The target is protein FAM136A from Strongyloides, with this sequence: MEKAQQRMTESMEEFIDEIDRKYLRRIKKEMFDCSSRCLDDRSLKRTETESCIESCSSSIEMAQKYFNKELGTLGEQLNRCVMSGYDKTVQKYGEPKNNEEAKKIQKLMETQVTNCVNDHIALLPNIEKKFVNDLYNKLK

The site is a largely helical surface where methionines, leucines and glycines lie among polar and charged residues. The binder is a nanobody of 115 residues, which starts as: QVQLVESGGGLVQAGGSLRLSCAASGFFISFWSVYWYRQAPGKEREWVAAISAFGNKTEYADSVKGRFTISRDNAKNTVYLQMNSLKPEDTAVYYCYVKSSSGYWGQGTQVTVSA

Predicted starting complex, target first:
């Protein structure tokens, strides 16, 4: 469980870092350029300037919301994969009645959890591809 | 079995600090946004802070902005709330919440700030 959790965390961190390099830095640069133009507009009151700057972040917020939704969907799928493996293991070896039996079930599940994690890590490129088609290309 | 367990609450004098933890088990917390809520006696539960799954974007209620910091350690499957410059008005039961399709709440941890 701990090794599979670390693998999932590392893969997620790498994915997020790659999305930032490929797409989000450009969106963030455009947000800052937009904010700079807000500050140049000497006709705005102080509160209007703050509102102008706040509105410059809509694209980065949309991208973040998109990924939060897609990662949540992936998380639900991974959880179902792990729970299916647990149910099959319990059906084969019986319900654990104490901590020792629970640890045995967890150990028997180690390969199944690793396979679930690897299968769902493999879907991350599909999430990237969908983001580009559904949102990123339309922001330009 | 999905479970969220808060810890780190207690009694502290005004101006003090506490760090709350929300430890998840039975699922990978890295996929979901995590929220802290609090509920003072006789009041409705109110949102305090949030951290997103993607990008670790943080948001705070105006009443705690600048004093509280939410963070996550996905390797430990845990989210934290660092509370500094505590006020008696911060006295409440603090709950973590994971926004999944079903939504999961912790049991809560009591924070009491004395004058």
């Amino acid at each position: 469980m701990e090794k599979a959790q670390q693998r999932m965390t590392e893969s997620m961190e790498e994915f997020i870092d790659e999305i930032d390099r490929k797409y989000l830095r450009r969106i963030k640069k455009e947000m800052f350029d937009c904010s700079s133009r807000c500050l140049d507009d000497r006709s705005l009151k102080r509160t209007e300037t703050e509102s102008c700057i706040e509105s410059c972040s809509s694209s980065i917020e949309m991208a973040q919301k998109y990924f939060n939704k897609e990662l949540g969907t992936l998380g639900e799928q991974l959880n179902r994969c792990v729970m299916s493996g647990y149910d099959k293991t319990v059906q084969k070896y019986g319900e654990p009645k104490n901590n020792e039996e629970a640890k045995k079930i967890q150990k028997l599940m180690e390969t199944q959890v690793t396979n679930c994690v690897n299968d769902h890590i493999a879907l991350l490129p599909n999430i990237e591809k969908k983001f580009v088609n559904d949102l990123y290309n339309k922001l330009k | 079995q999905v479970q969220l367990v808060e810890s780190g609450g207690g009694l502290v004098q005004a101006g003090g600090s506490l760090r709350l933890s929300c430890a998840a088990s039975g699922f990978f917390i890295s996929f979901w946004s995590v929220y802290w809520y609090r509920q003072a006696p006789g009041k409705e539960r109110e949102w305090v802070a949030a951290i997103s799954a993607f990008g670790n974007k943080t948001e705070y209620a105006d009443s705690v902005k600048g004093r509280f910091t939410i963070s996550r350690d996905n390797a430990k499957n845990t989210v934290y709330l660092q509370m500094n410059s505590l006020k008696p008005e911060d006295t409440a039961v603090y709950y973590c919440y994971v926004k999944s399709s079903s939504g999961y709440w912790g049991q809560g941890t009591q924070v009491t700030v004395s004058a």

Nothing here comes from an experiment; all structures and effects on binding are computed. Numbering runs sequentially along each chain, not by an antibody scheme. Every substitution is in the binder, and each variant is compared with the parent sequence, meaning the best design so far.

In the computational model, does F28L/S52T tighten or loosen the complex with the target?

Prediction: It loosens the complex, so the parent sequence stays. In CDR1, F28 rests against target Q5, L78 and V117, while S52 in CDR2 only grazes target N68. The variant cannot be placed reliably on the target, so contacts cannot show which substitution is responsible.

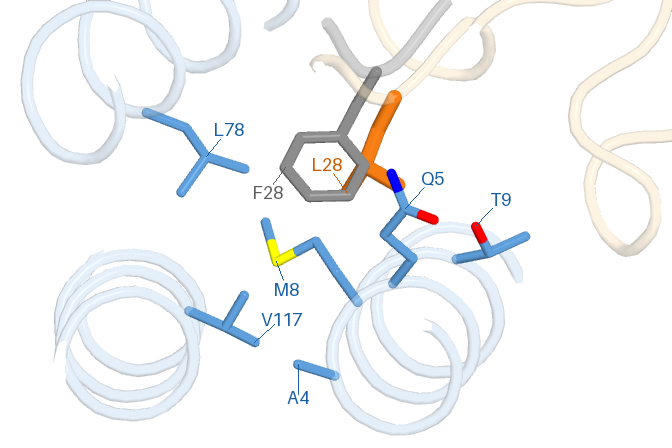
F28L near target Q5, L78 and V117, with the old side chain gray, the new one orange and target residues blue. Throughout, dashed lines are the polar contacts of just the one model drawn; the description keeps to bonds found in a majority of the models.

Is the S30M variant predicted to be the better binder here?

Prediction: Yes, and it becomes the parent sequence. S30 in CDR1 has no lasting contact, whereas methionine reaches target M8, T9 and M12, probably burying more nonpolar surface. Elsewhere, binder W32 gains a hydrogen bond to target E76, and binder F54 loses touch with target I19.

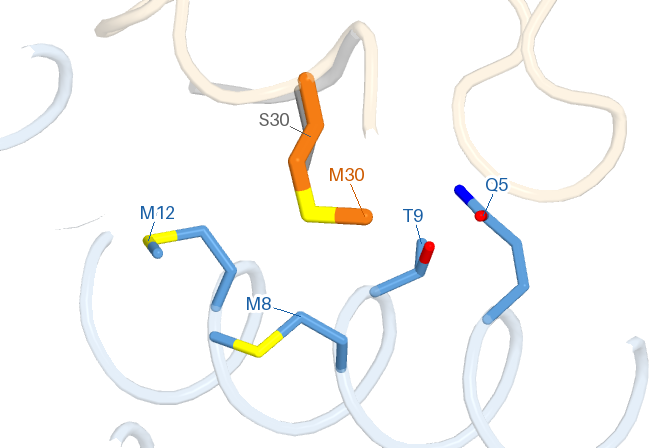
S30M beside target M8, T9 and M12.

Is the W32F variant worth synthesizing if my goal is tighter binding?

Prediction: Yes, likely worth it, and W32F is carried forward. Both rings at this CDR1 position lie against target G75 and E76. Phenylalanine gives up the hydrogen bond to E76 but adds contact with target G72, and binder F54 now meets target N68. The smaller ring may fit better on the flat helix face that the glycines create.

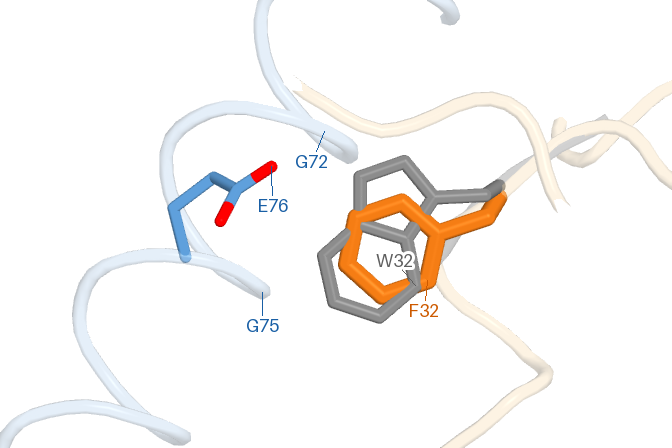
W32F beside target G72, G75 and E76.

Is the G26Y/M30N variant expected to retain less affinity than the parent sequence?

Prediction: No, it retains about the same, and is not adopted. G26 in CDR1 hardly reaches target N79, whereas tyrosine lies against target Y86, Q106 and M109. N30 trades methionine's packing for hydrogen bonds to target Q5 and T9. The binder also gains contacts at target N79 and M83 but sheds some at L71, G72 and L74, so gains and losses may cancel.

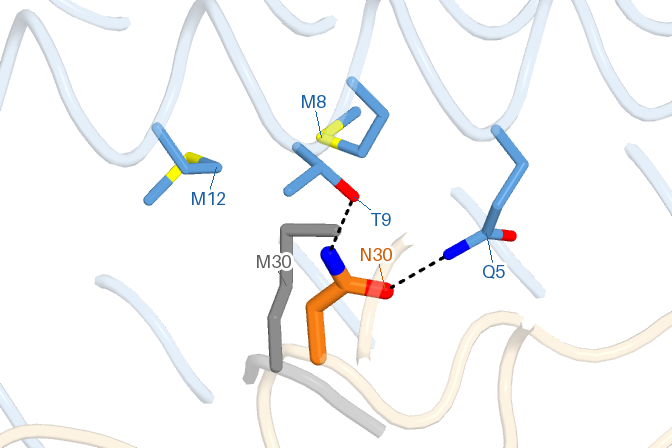
M30N beside target Q5, M8, T9 and M12.

Does M30F give better predicted affinity than the parent sequence has?

Prediction: No, poorer affinity, so M30 stays. The ring touches target M12 and I16 but leaves M8 and T9, and binder N77 loses its hydrogen bond to target Q5. A flexible chain seems to suit this spot better than a rigid ring.

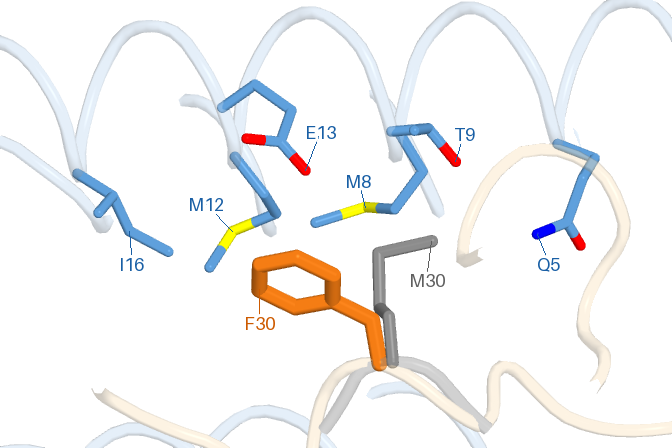
M30F among target M8, T9, M12 and I16.

How does S101E rate for modelled binding: helps, hurts, or neutral?

Prediction: Neutral, and the parent sequence stands. S101 in CDR3 makes both backbone and side-chain hydrogen bonds with target E76. Glutamate keeps the backbone bond, lies against E76 and forms a salt bridge with target R80. Placing its negative charge close to E76 plausibly offsets that attraction.

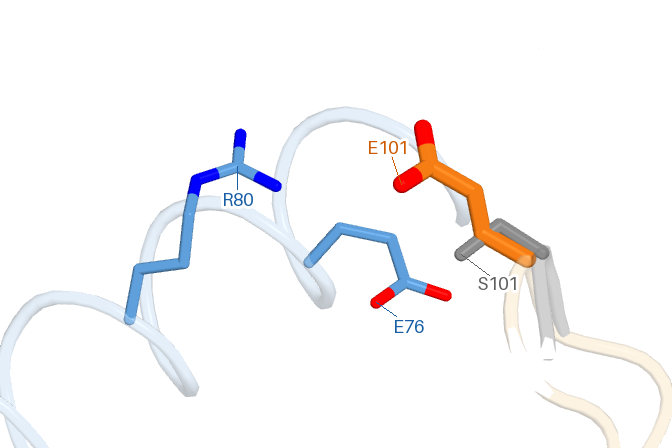
S101E with target E76 and R80.

In the model, does F27Y/A53P tighten or loosen the complex?

Prediction: It tightens the complex, and both substitutions join the parent sequence. F27 in CDR1 only brushes target N79, while tyrosine settles against N79 and M83. In CDR2, proline, which has no backbone NH, loses alanine's backbone hydrogen bond to target N68 and makes no stable contact.

Binder F28 gains a backbone hydrogen bond to target N79 and packing with V82 and V113, although binder F31 leaves target L71 and L74, and binder F32 leaves target G72. A reseated CDR1 may explain the gain, but neither substitution can be credited alone.

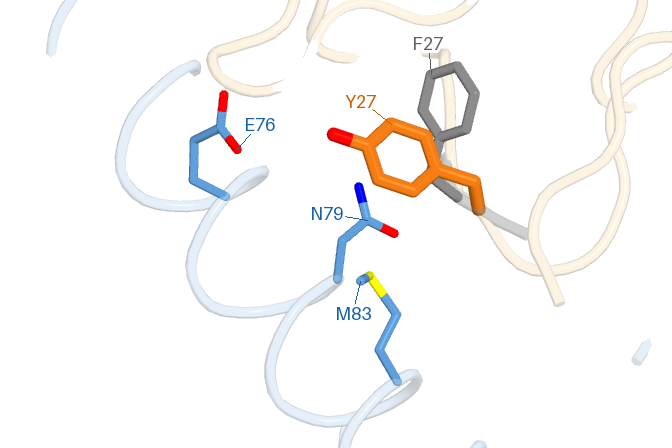
F27Y beside target E76, N79 and M83.

Is the S100T/S101E variant predicted to be the better binder here?

Prediction: No, it is worse and is set aside. Position 100 in CDR3 only skims target E76, as either serine or threonine. E101 keeps its backbone bond to E76 but replaces serine's other hydrogen bond with a like charge. Binder Y27 gains a hydrogen bond to E76, while framework residues N74 and N77 lose theirs to target Q5.

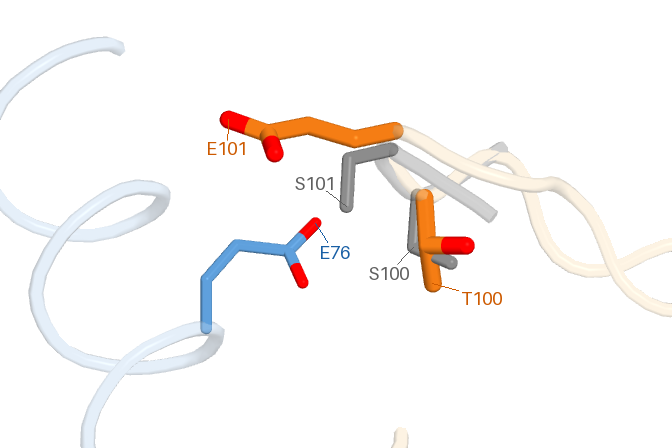
S100T/S101E near target E76.

Is S101E alone, on the present parent sequence, worth synthesizing for tighter binding?

Prediction: Probably not; binding looks unchanged, so S101 stays. Glutamate again keeps only the backbone hydrogen bond to target E76 and brings like charges together, this time without a salt bridge. This suggests that the preceding loss comes from S100T or from the combination.

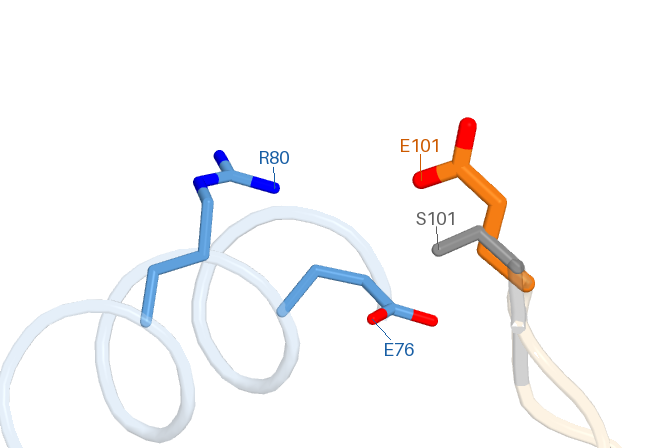
S101E with target E76 and R80.

Is the Y27L/F54W variant expected to retain less affinity than the parent sequence?

Prediction: Yes, it retains less and is dropped. L27 still meets target N79 but no longer M83. In CDR2, W54 keeps phenylalanine's contacts with target M12, I16 and L71 and adds N68. Binder F28 loses target V82, and binder N74 loses its backbone bond to target T9. Thinner CDR1 packing is a possible cause, though the substitutions are not separated.

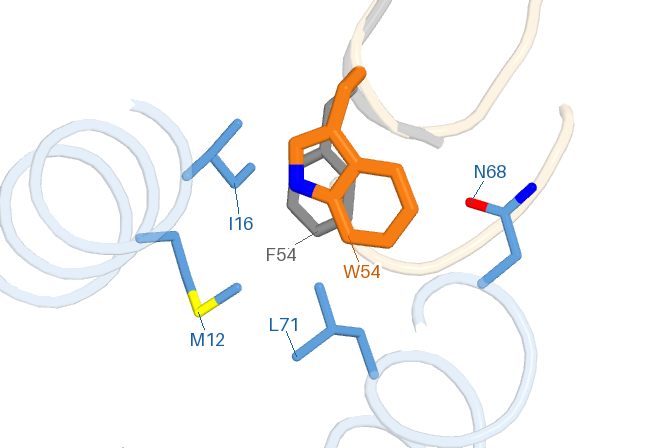
F54W among target M12, I16, N68 and L71.

Does G26A give better computed affinity than the parent sequence has?

Prediction: No, far poorer affinity, so G26 stays. Glycine has only glancing contact with target M1, V82 and M83, and the variant has no dependable bound arrangement, so contacts do not explain the loss. A strict need for glycine is doubtful, since tyrosine is tolerated alongside M30N in an earlier parent sequence.

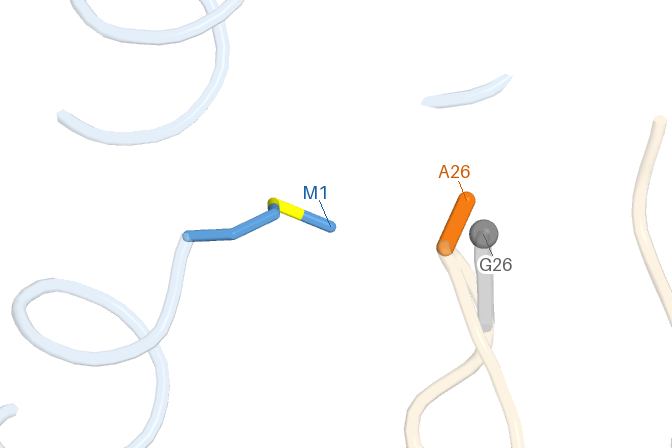
G26A laid onto the parent sequence's pose, near target M1.

How does Y27S/F54L rate for modelled binding: helps, hurts, or neutral?

Prediction: It hurts badly and is not kept. S27 loses tyrosine's packing and merely grazes target Q5 and N79. L54 holds target I16 but lets go of M12 and L71. Framework hydrogen bonds to target Q5 and T9 also disappear. Shrinking both rings probably leaves too much surface uncovered, with each one's share unknown.

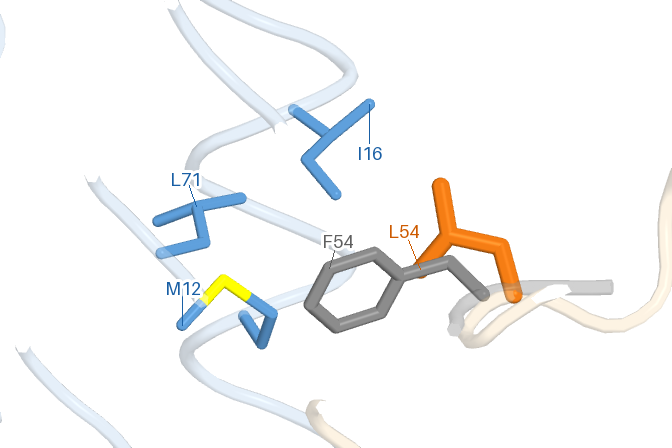
F54L beside target M12, I16 and L71.

In the model, does Y27R/F32W tighten or loosen the complex?

Prediction: It loosens the complex, and the parent sequence stands. R27 keeps target N79 but loses M83, while W32 adds target G72 to G75 and E76. Binder F28 loses target V82, and binder N74 loses its backbone bond to target Q5. Either substitution could contribute: F32W reverses an earlier gain, and Y27R sheds the same contact as Y27L.

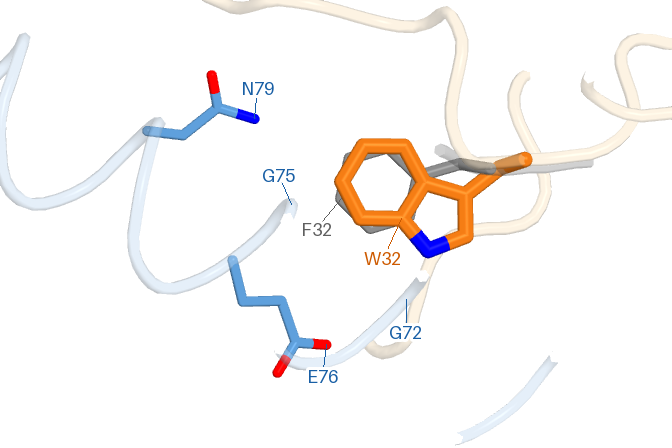
F32W beside target G72, G75, E76 and N79.

Is the F32Q/S101K variant predicted to be the better binder here?

Prediction: No, it is far worse and is discarded. Q32 abandons target G75 and E76 and scarcely reaches N79. K101 loses serine's hydrogen bonds and finds no stable partner, despite a charge opposite to that of E76. Framework bonds to target Q5 go too. Releasing E76 from both loops at once may explain the size of the loss.

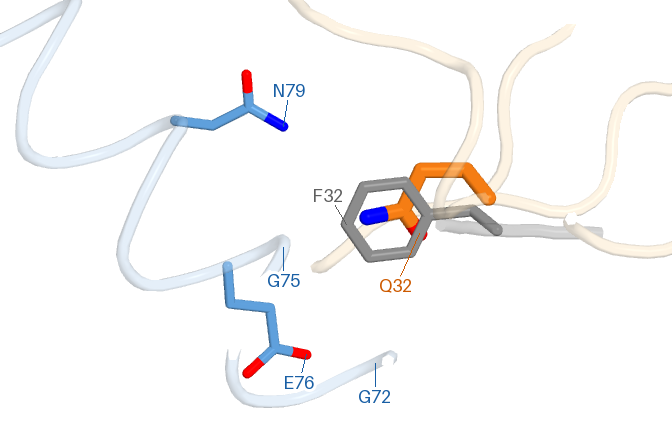
F32Q beside target G72, G75, E76 and N79.

Is the K99D variant worth synthesizing if I want tighter binding?

Prediction: Probably not; binding looks unchanged, and K99 stays. Neither side chain at this CDR3 position steadily engages the target, which is presumably why reversing the charge matters little.

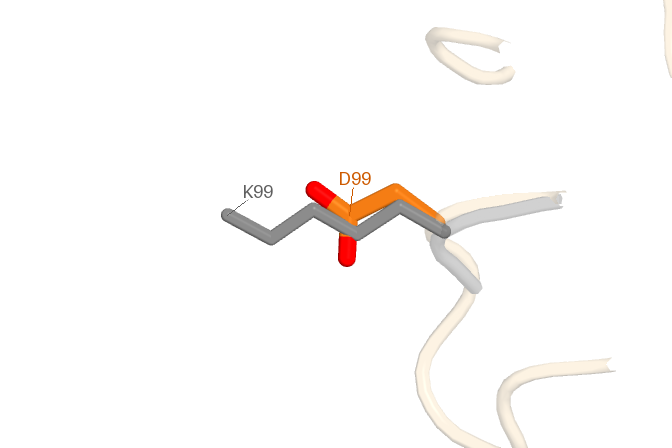
K99D, with no target residue close enough to draw.

Is the F54Y variant expected to retain less affinity than the parent sequence?

Prediction: No, it retains about the same, and F54 stays. Both rings sit against target M12, I16 and L71, so the ring appears to do the work and the hydroxyl to add little.

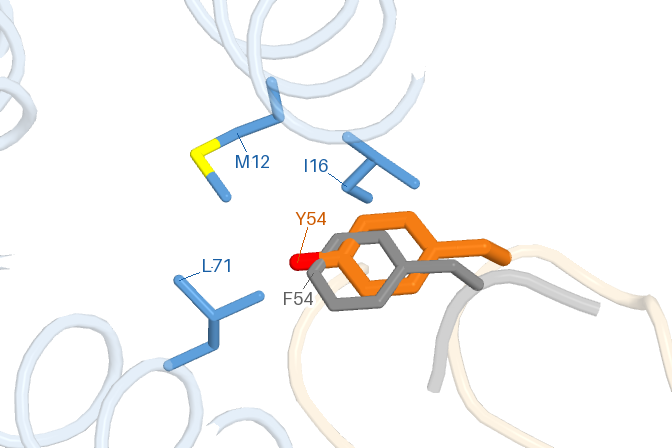
F54Y beside target M12, I16 and L71.

Does F28L alone give better predicted affinity than the parent sequence has?

Prediction: No, far poorer affinity, so F28 stays. Leucine keeps target Q5 and L78 and the backbone bond to N79, but loses M8, V82, V113 and V117. Binder N74 also loses its bond to target Q5. New hydrogen bonds from binder Q1 and Y27 to target Y86 and E76, respectively, apparently cannot make up for a poorly filled hydrophobic patch.

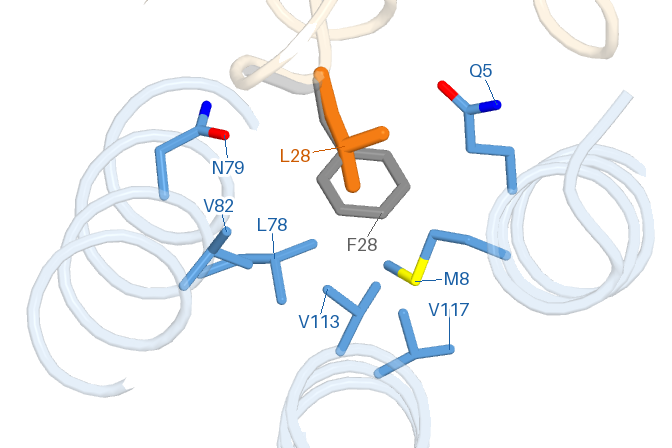
F28L among target M8, L78, V82, V113 and V117.

Which design is best overall?

Prediction: The F27Y/S30M/W32F/A53P variant, which is expected to bind far better than the start and has a confidently modelled interface. Its sequence is: QVQLVESGGGLVQAGGSLRLSCAASGYFIMFFSVYWYRQAPGKEREWVAAISPFGNKTEYADSVKGRFTISRDNAKNTVYLQMNSLKPEDTAVYYCYVKSSSGYWGQGTQVTVSA

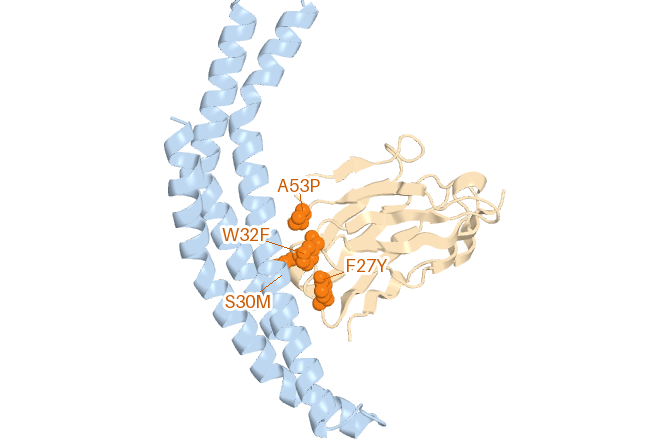
The final complex, with the target pale blue, the binder pale orange and side chains that differ from the start as orange spheres.

What does this target want from a binder?

The predictions favor an aromatic, hydrophobic CDR1. Binder F28 spans target M8, L78, V82, V113 and V117, and binder Y27 reaches target N79 and M83. Flexible M30 covers target M8, T9 and M12, though asparagine is comparable when paired with G26Y. Position 32 does better with phenylalanine than tryptophan over target G75 and E76. Binder F31, never varied, lies against target M8, M12, G75 and L78.

Beyond CDR1, they favor phenylalanine or tyrosine at 54 against target M12, I16 and L71. Position 101 can be serine or glutamate, both of which keep a backbone bond to target E76, and framework N74 and N77 supply hydrogen bonds around target Q5 and T9.

The predictions argue against F28L, G26A and M30F individually. With less certainty, because the evidence comes from pairs, they also disfavor nonaromatic residues at 27, 32 or 54, threonine at 100 and lysine at 101.